Client: An arginine flanked by hydrophobic helix residues marks this site on Mediator of RNA polymerase II transcription subunit 15.

The target sequence is: MDVSGQETDWRSAAFRQKLVSQIEDAMRKAGVAHSKSSKDMESHVFLKAKTRDEYLSLVARLIIHFRDIHNKKSQASVSGKSSF

The starting minibinder, 92 residues long, is: DNEDDNDVLLVQSILEDPDLDKHIEEFKKIPDGDEKAFDKHIDKMAKSFLKSIGPEKASKFDKASLKNILRLIAELAKSGGFIRDFLADFFN

The predicted pose of the binder on its target:
């Protein structure tokens, strides 16, 4: 057991920063945030999640949400409709 | 020794799956209460995902955990309420 004394390694700053970066990229493509907001958003998810699977699932759902905004923005920008 | 790295890789691989959005849209069409249809669809998503990443990476992931994560993602997308309420709280 390589990390037997550190069951919270998935909660480490290094691990969480990898997910903050993925949230930031999705938010930036959606045109809704700078890096400050992505860190705050990850923090809210981390505090809400009770398990590793839940944390990963919530982060993935947020990224999917921002990808959907990006896709709609690309389609709707000619029509002038906004999803903000 | 890198179980945390495998979790990050798993999430990244799921999000890069080109069929993910299609499987989520199909999941949304399954009537509530039909647990057999939910389970079969999650199995389909997991098989599609494991095929796309190849057998070497597929052997690294716990299949039960993969299905649990996929089920949670699909259910969160189907309900819609979590993301709406979360963002309303966050941006208010």
């Amino acid at each position: 057991m390589d990390v037997s004394g550190q069951e919270t390694d998935w909660r480490s700053a290094a691990f969480r920063q990898k997910l903050v970066s993925q949230i930031e990229d999705a938010m930036r493509k959606a045109g809704v945030a700078h890096s400050k907001s992505s860190k705050d958003m990850e923090s809210h998810v981390f505090l809400k999640a009770k398990t590793r699977d839940e944390y990963l699932s919530l982060v993935a759902r947020l990224i999917i949400h921002f990808r959907d905004i990006h896709n709609k923005k690309s389609q709707a920008s000619v029509s002038g409709k906004s999803s903000f | 020794d890198n179980e945390d790295d495998n979790d990050v890789l798993l999430v990244q691989s799921i999000l890069e799956d080109p069929d993910l959005d299609k499987h989520i849209e199909e999941f949304k069409k399954i009537p509530d209460g039909d647990e057999k249809a939910f389970d079969k669809h999650i199995d389909k998503m997991a098989k599609s995902f494991l095929k796309s990443i190849g057998p070497e990476k597929a052997s690294k992931f716990d299949k039960a955990s993969l299905k649990n994560i996929l089920r949670l993602i699909a259910e969160l997308a189907k309900s819609g309420g979590f993301i709406r309420d979360f963002l309303a709280d966050f941006f208010n």

How do they meet?

Consultant: That arginine, target R61, lies against binder helices 5 and 6, while helix 1 covers target F15 and L56. All structures and binding outcomes here are computed by a model that assesses the interface, and none is measured. Mutations are always in the binder, and the partners they touch are the target's.

Client: Take L15T with A77F. In helix 1, L15 contacts A60, I63, I64 and R67; in helix 5, A77 only grazes R61.

Consultant: This candidate comes out far ahead in the prediction and becomes the running best. T15 keeps those partners, and F77 lies against R61 and I64. Filling that space probably helps, though neither mutation is tested alone.

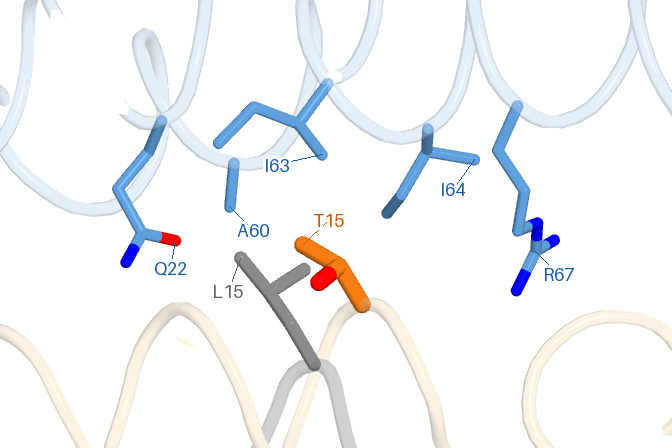
L15T near target A60, I63, I64 and R67, with the old side chain gray, the new orange and target residues blue. In every panel, a dashed line is a polar contact in that particular model; only those that persist from model to model count as bonds in the text.

Client: What about I73F and F77Y in helix 5? I73 touches S57 and A60; F77 touches R61 and I64.

Consultant: Predicted binding is reduced. F73 shifts toward R61 and I64, while Y77 loses I64. The neighboring rings may compete for space.

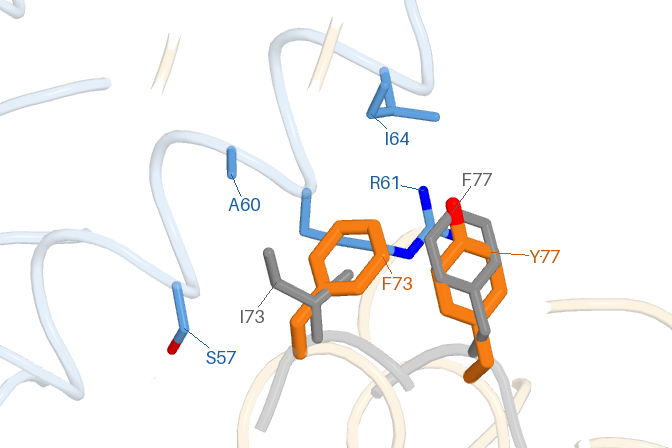
I73F and F77Y with target S57, A60, R61 and I64.

Client: And S65H with L87S? Helix 5's S65 hydrogen-bonds to R52 and D53; helix 6's L87 rests on M41 and H65.

Consultant: Predicted binding is essentially unchanged, so the running best stays. Binder H65 bonds only to D53, and S87 just brushes target H65, suggesting the lost contacts are dispensable.

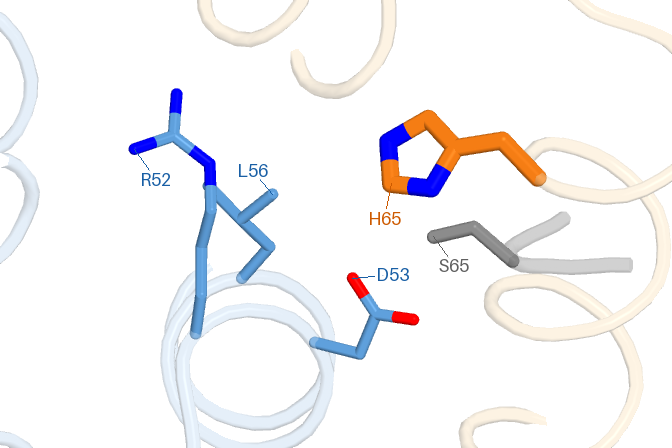
S65H beside target R52, D53 and L56.

Client: L72Q and F90E? L72 meets D53, E54 and S57; F90, in helix 6, covers D40, M41 and H44.

Consultant: They come out level in the prediction. Q72 loses D53, while E90 forms a salt bridge with K36 and a hydrogen bond to H44, perhaps offsetting the missing ring.

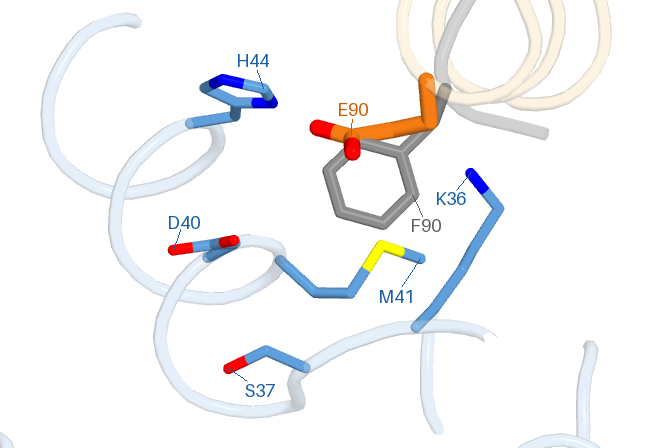
F90E among target K36, D40, M41 and H44.

Client: How about V8I with F77L? V8 sits against F15 and K18, and F77 against R61 and I64.

Consultant: This is a comparable predicted binder. I8 additionally reaches L19, and L77 keeps both partners, so position 77 apparently need not be aromatic.

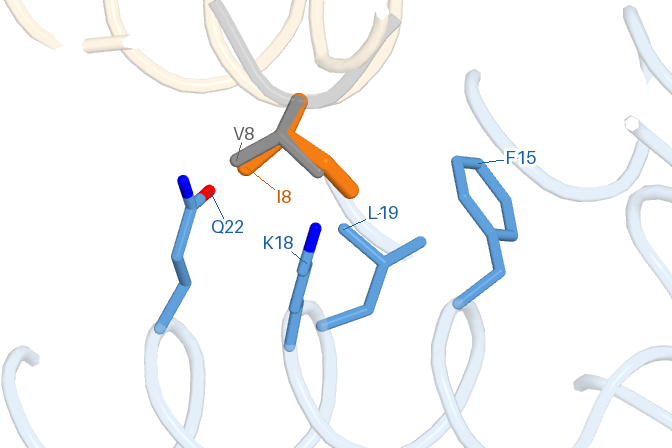
V8I with target F15, K18 and L19.

Client: Suppose Q12K accompanies F77H, where Q12 touches Q22 and F77 spans R61 and I64.

Consultant: Predicted binding holds steady. K12 nearly loses Q22, while H77 retains both contacts, its flat ring plausibly standing in for phenylalanine. Neither mutation is adopted here.

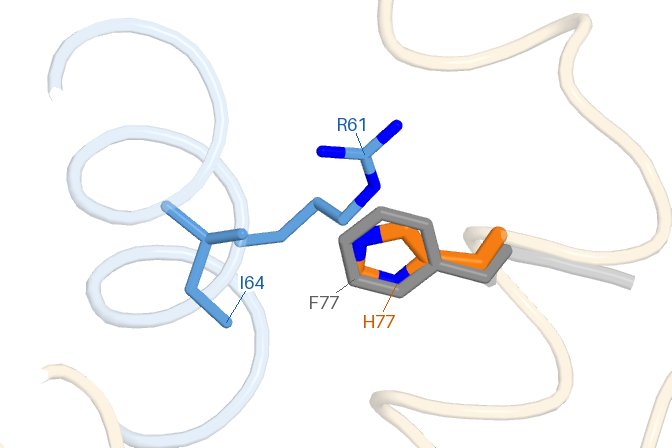
F77H against target R61 and I64.

Client: In helix 6, I83 contacts R61, L62 and H65, and F91 contacts M41. What do I83D and F91M do?

Consultant: They leave predicted binding about the same. D83 trades its packing for a salt bridge with R61, and M91 adds F66. These gains may balance the loss.

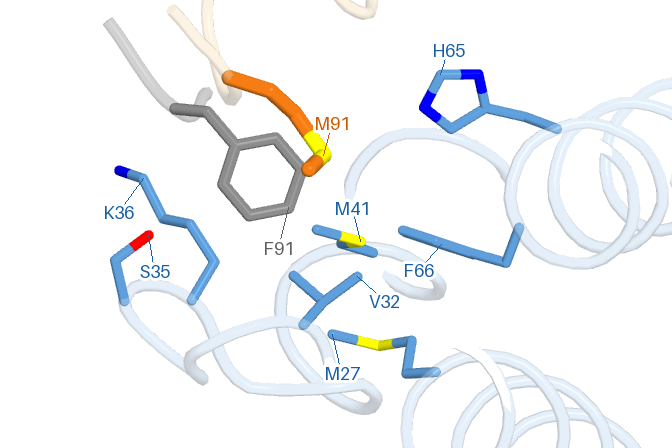
F91M near target M41, H65 and F66.

Client: V11M with I73V? V11 nestles among L19, L56 and A60; I73 meets S57 and A60.

Consultant: The candidate is neither ahead nor behind in the prediction. M11 exchanges L19 for V59, and the shorter V73 gives up A60. This hydrophobic patch seems to tolerate modest repacking.

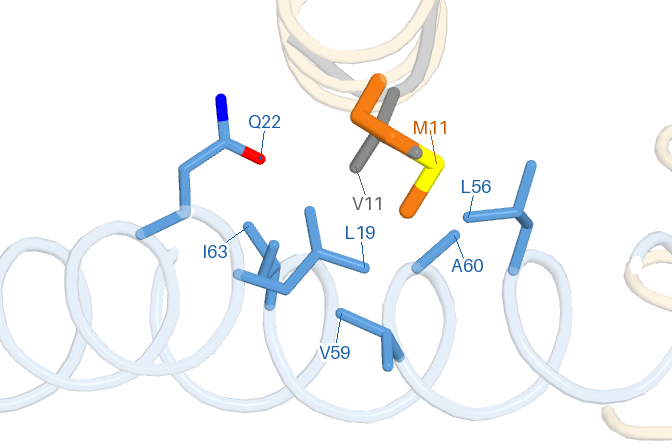
V11M among target L19, L56, V59 and A60.

Client: Consider D7L, L72I, F77H and L87E. D7 touches F15 and L56 and pairs with R52. L72 contacts D53, E54 and S57; F77, R61 and I64; and L87, M41 and H65.

Consultant: Together they are predicted to improve binding, and all four enter the running best. L7 loses the salt bridge but lies against T8, F15, R52 and L56, while I72 drops D53. H77 hydrogen-bonds to R61, and E87 to H65. Leucine probably suits its nonpolar neighbors better than aspartate, but the new hydrogen bonds could also contribute.

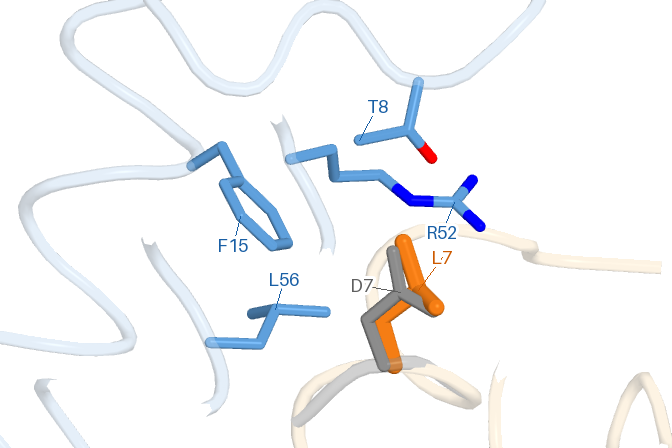
D7L with target T8, F15, R52 and L56.

Client: What of F86Y and F90N? Both helix 6 rings touch M41 and H44; F86 also meets L62, and F90 meets K36 and D40.

Consultant: Predicted binding hardly moves. Y86 keeps its partners, whereas N90 only skims H44, so the ring at 90 appears nonessential.

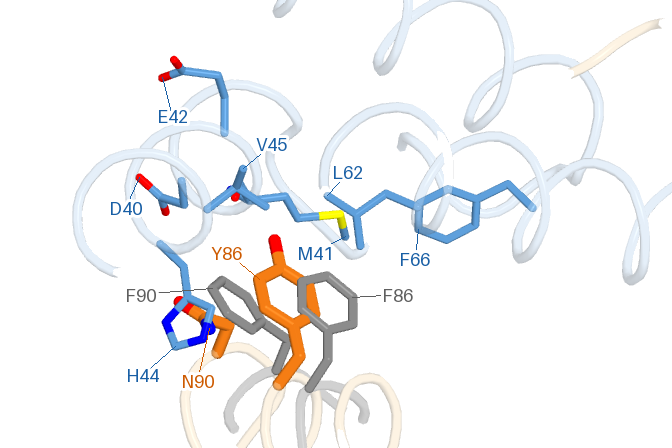
F86Y and F90N near target D40, M41, H44 and L62.

Client: D5E and E87S? D5 makes a salt bridge to K18, and E87 bonds to H65.

Consultant: The result is an equivalent predicted binder. E5 preserves the charge pair, while S87 loses the hydrogen bond, which presumably contributes little.

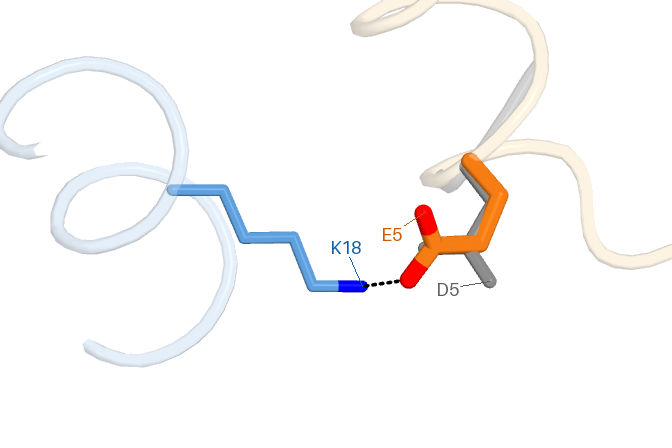
D5E beside target K18.

Client: Now V11I, L20I, H77F and F91L. V11 touches L19, L56 and A60, and helix 2's L20 touches I64. H77 engages R61 and I64; F91 meets K36 and M41.

Consultant: Predicted binding is about unchanged. I11 loses L19, F77 lacks the hydrogen bond, and I20 and L91 scarcely reach the target. The contacts don't explain why this costs so little.

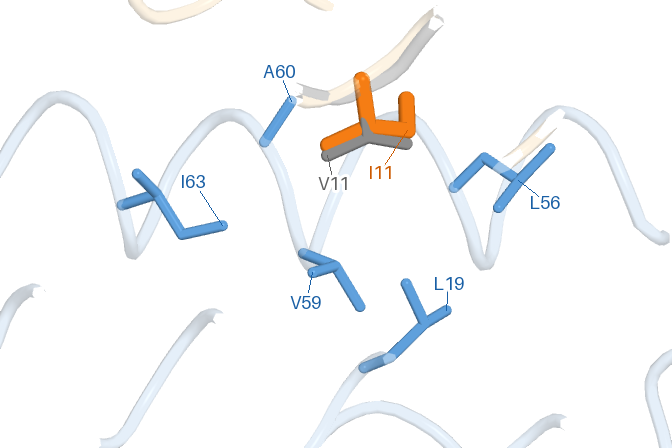
V11I among target L19, L56 and A60.

Client: And E3D, I69V, I72V and E87F? E3 bonds to T8's backbone and pairs with R52. I69 contacts D53, L56 and S57; I72, E54 and S57; and E87, H65.

Consultant: The prediction puts this level with the running best. D3 loses both bonds, V69 loses L56 and V72 loses E54. F87 spreads across M41, H65 and F66, possibly compensating for the shortened side chains.

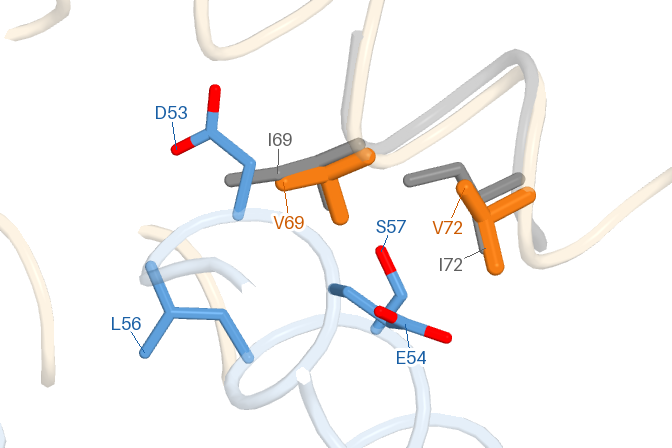
I69V and I72V with target D53, E54, L56 and S57.

Client: What happens with F86A and E87R? F86 rests on M41, H44 and L62, and E87 bonds to H65.

Consultant: There is no clear change in predicted binding. A86 has no lasting contact, and R87 merely brushes H65, S83 and F84. The remaining helix 6 rings may suffice.

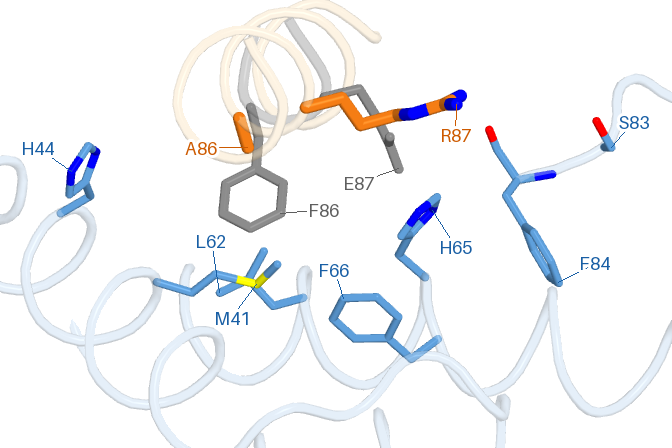
F86A and E87R near target M41, H44, L62 and H65.

Client: Take E3Y, D21W, I83H and F90M. E3 engages T8 and R52; D21, in helix 2, pairs with R67 near the like-charged D68. I83 touches R61 and H65; F90 covers K36, D40, M41 and H44.

Consultant: This candidate comes out far behind in the prediction. It cannot be placed reliably on the target, so no contacts show which mutation is responsible.

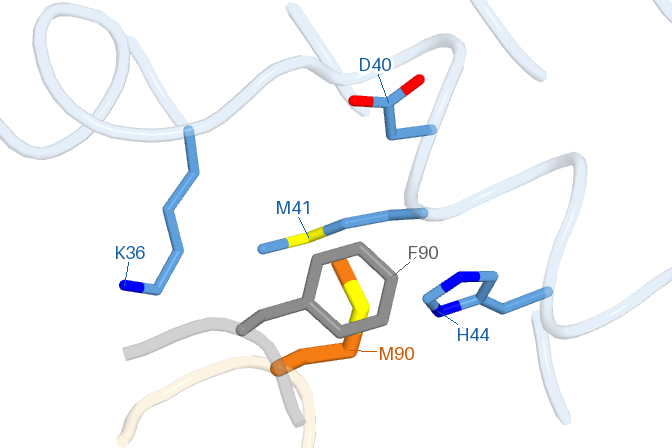
F90M with target K36, D40, M41 and H44.

Client: D1S with D89Y? D1, at the binder's tip, has no stable partner; D89, in helix 6, touches H44.

Consultant: The pair is predicted to boost binding and joins the running best. S1 grazes K18 and Y89 lies against H44, while binder E16 gains packing with R67 and binder F86 trades H44 for F66. Tyrosine may cover the histidine better, though removing two negative charges could also matter.

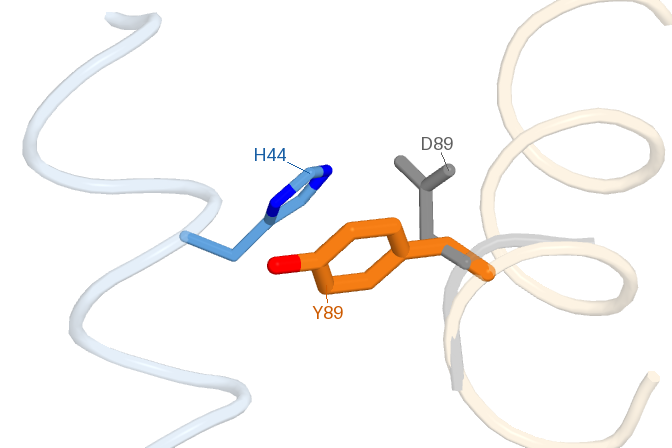
D89Y beside target H44.

Client: How do L7F, Q12M, S65R and L76V fare? L7 contacts F15, R52 and L56; Q12 skims Q22 and R67. S65 bonds to R52, and L76 meets L58 and R61.

Consultant: They make a poorer predicted binder. F7 and V76 keep their partners, and M12 lies against Q22 and I63. R65 pairs with D53 but approaches the positive R52. Repulsion or a worse fit at 7 or 76 might be responsible.

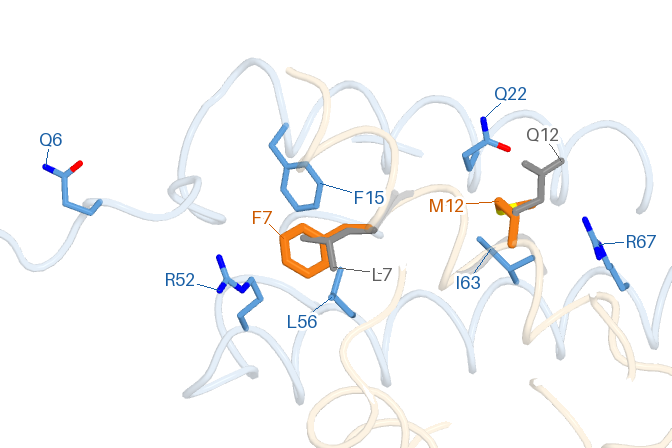
L7F and Q12M near target F15, Q22, R52, L56 and I63.

Client: D21R and F91I? D21 sits near D68, while F91 touches K36, M41 and F66.

Consultant: These are predicted to impair binding severely, leaving no trustworthy arrangement of the complex. Other replacements at 91 are tolerated, which casts suspicion on D21R, perhaps through repulsion from target R67, but it is not isolated.

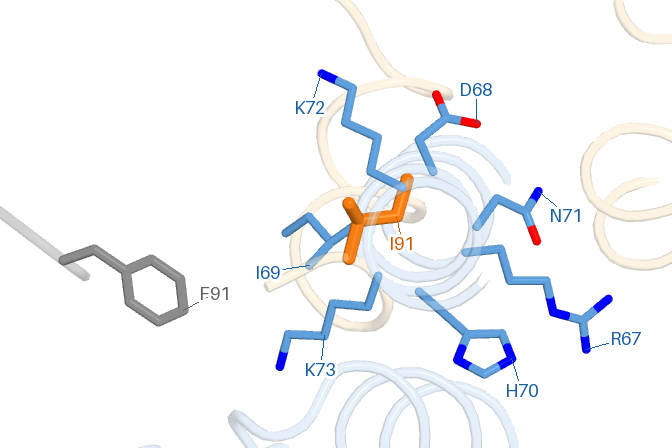
F91I, with the variant overlaid on the earlier design's pose, and target R67, D68, I69 and H70.

Client: And A64S with Y89F? A64, in helix 5, has no consistent contact; Y89 rests on H44.

Consultant: Predicted binding stays much the same, and neither is kept. S64 remains unengaged and F89 only glances off H44, suggesting close packing there is optional.

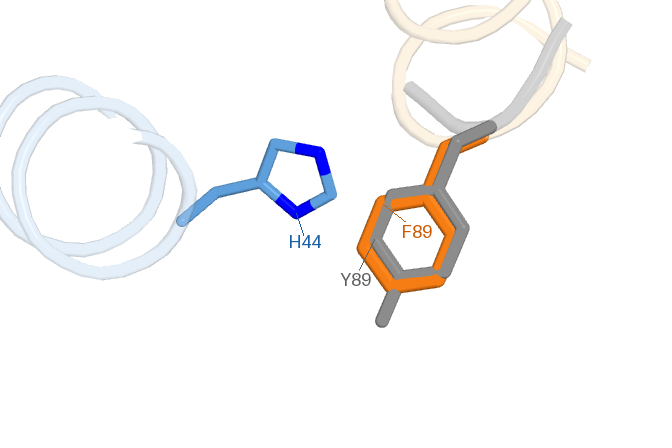
Y89F beside target H44.

Client: Which design is best overall?

Consultant: The one carrying D1S, D7L, L15T, L72I, A77H, L87E and D89Y, a far better predicted binder than the start.

Its sequence is: SNEDDNLVLLVQSITEDPDLDKHIEEFKKIPDGDEKAFDKHIDKMAKSFLKSIGPEKASKFDKASLKNILRIIAELHKSGGFIRDFEAYFFN

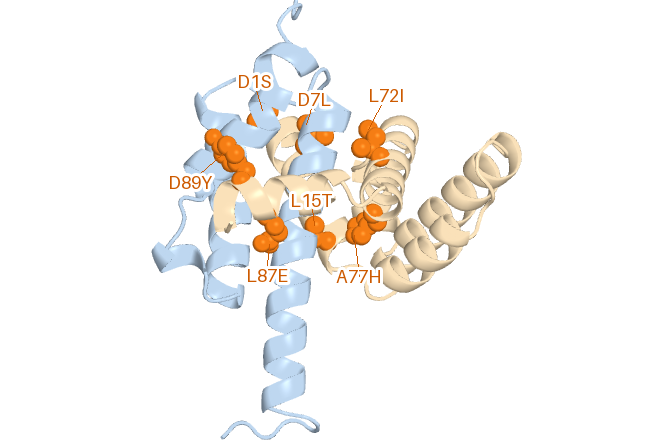
The final complex, with the target pale blue, the binder pale orange and side chains that differ from the start as orange spheres.

Client: So what does this target want from a binder?

Consultant: The predictions favor hydrophobic coverage edged with polar partners, although every gain comes from combined mutations. In helix 1, that means leucine at 7 against target F15 and L56, aliphatic residues at 8 and 11, and threonine at 15. In helix 5, aliphatic residues at 69, 72, 73 and 76 follow the target helix from D53 to R61. Position 77 favors a side chain that spans target R61 and I64, as histidine, phenylalanine and leucine do.

Helix 6 presents rings at 82, 86, 89, 90 and 91 to the surface around target M41, H44 and L62, though 86, 90 and 91 each tolerate replacement, and 87 is permissive. The predictions disfavor bulky rings at both 73 and 77, and the combination that puts arginine at 65 near target R52. Keeping binder D21 is prudent, since both candidates that replace it, alongside other mutations, show sharply reduced predicted binding.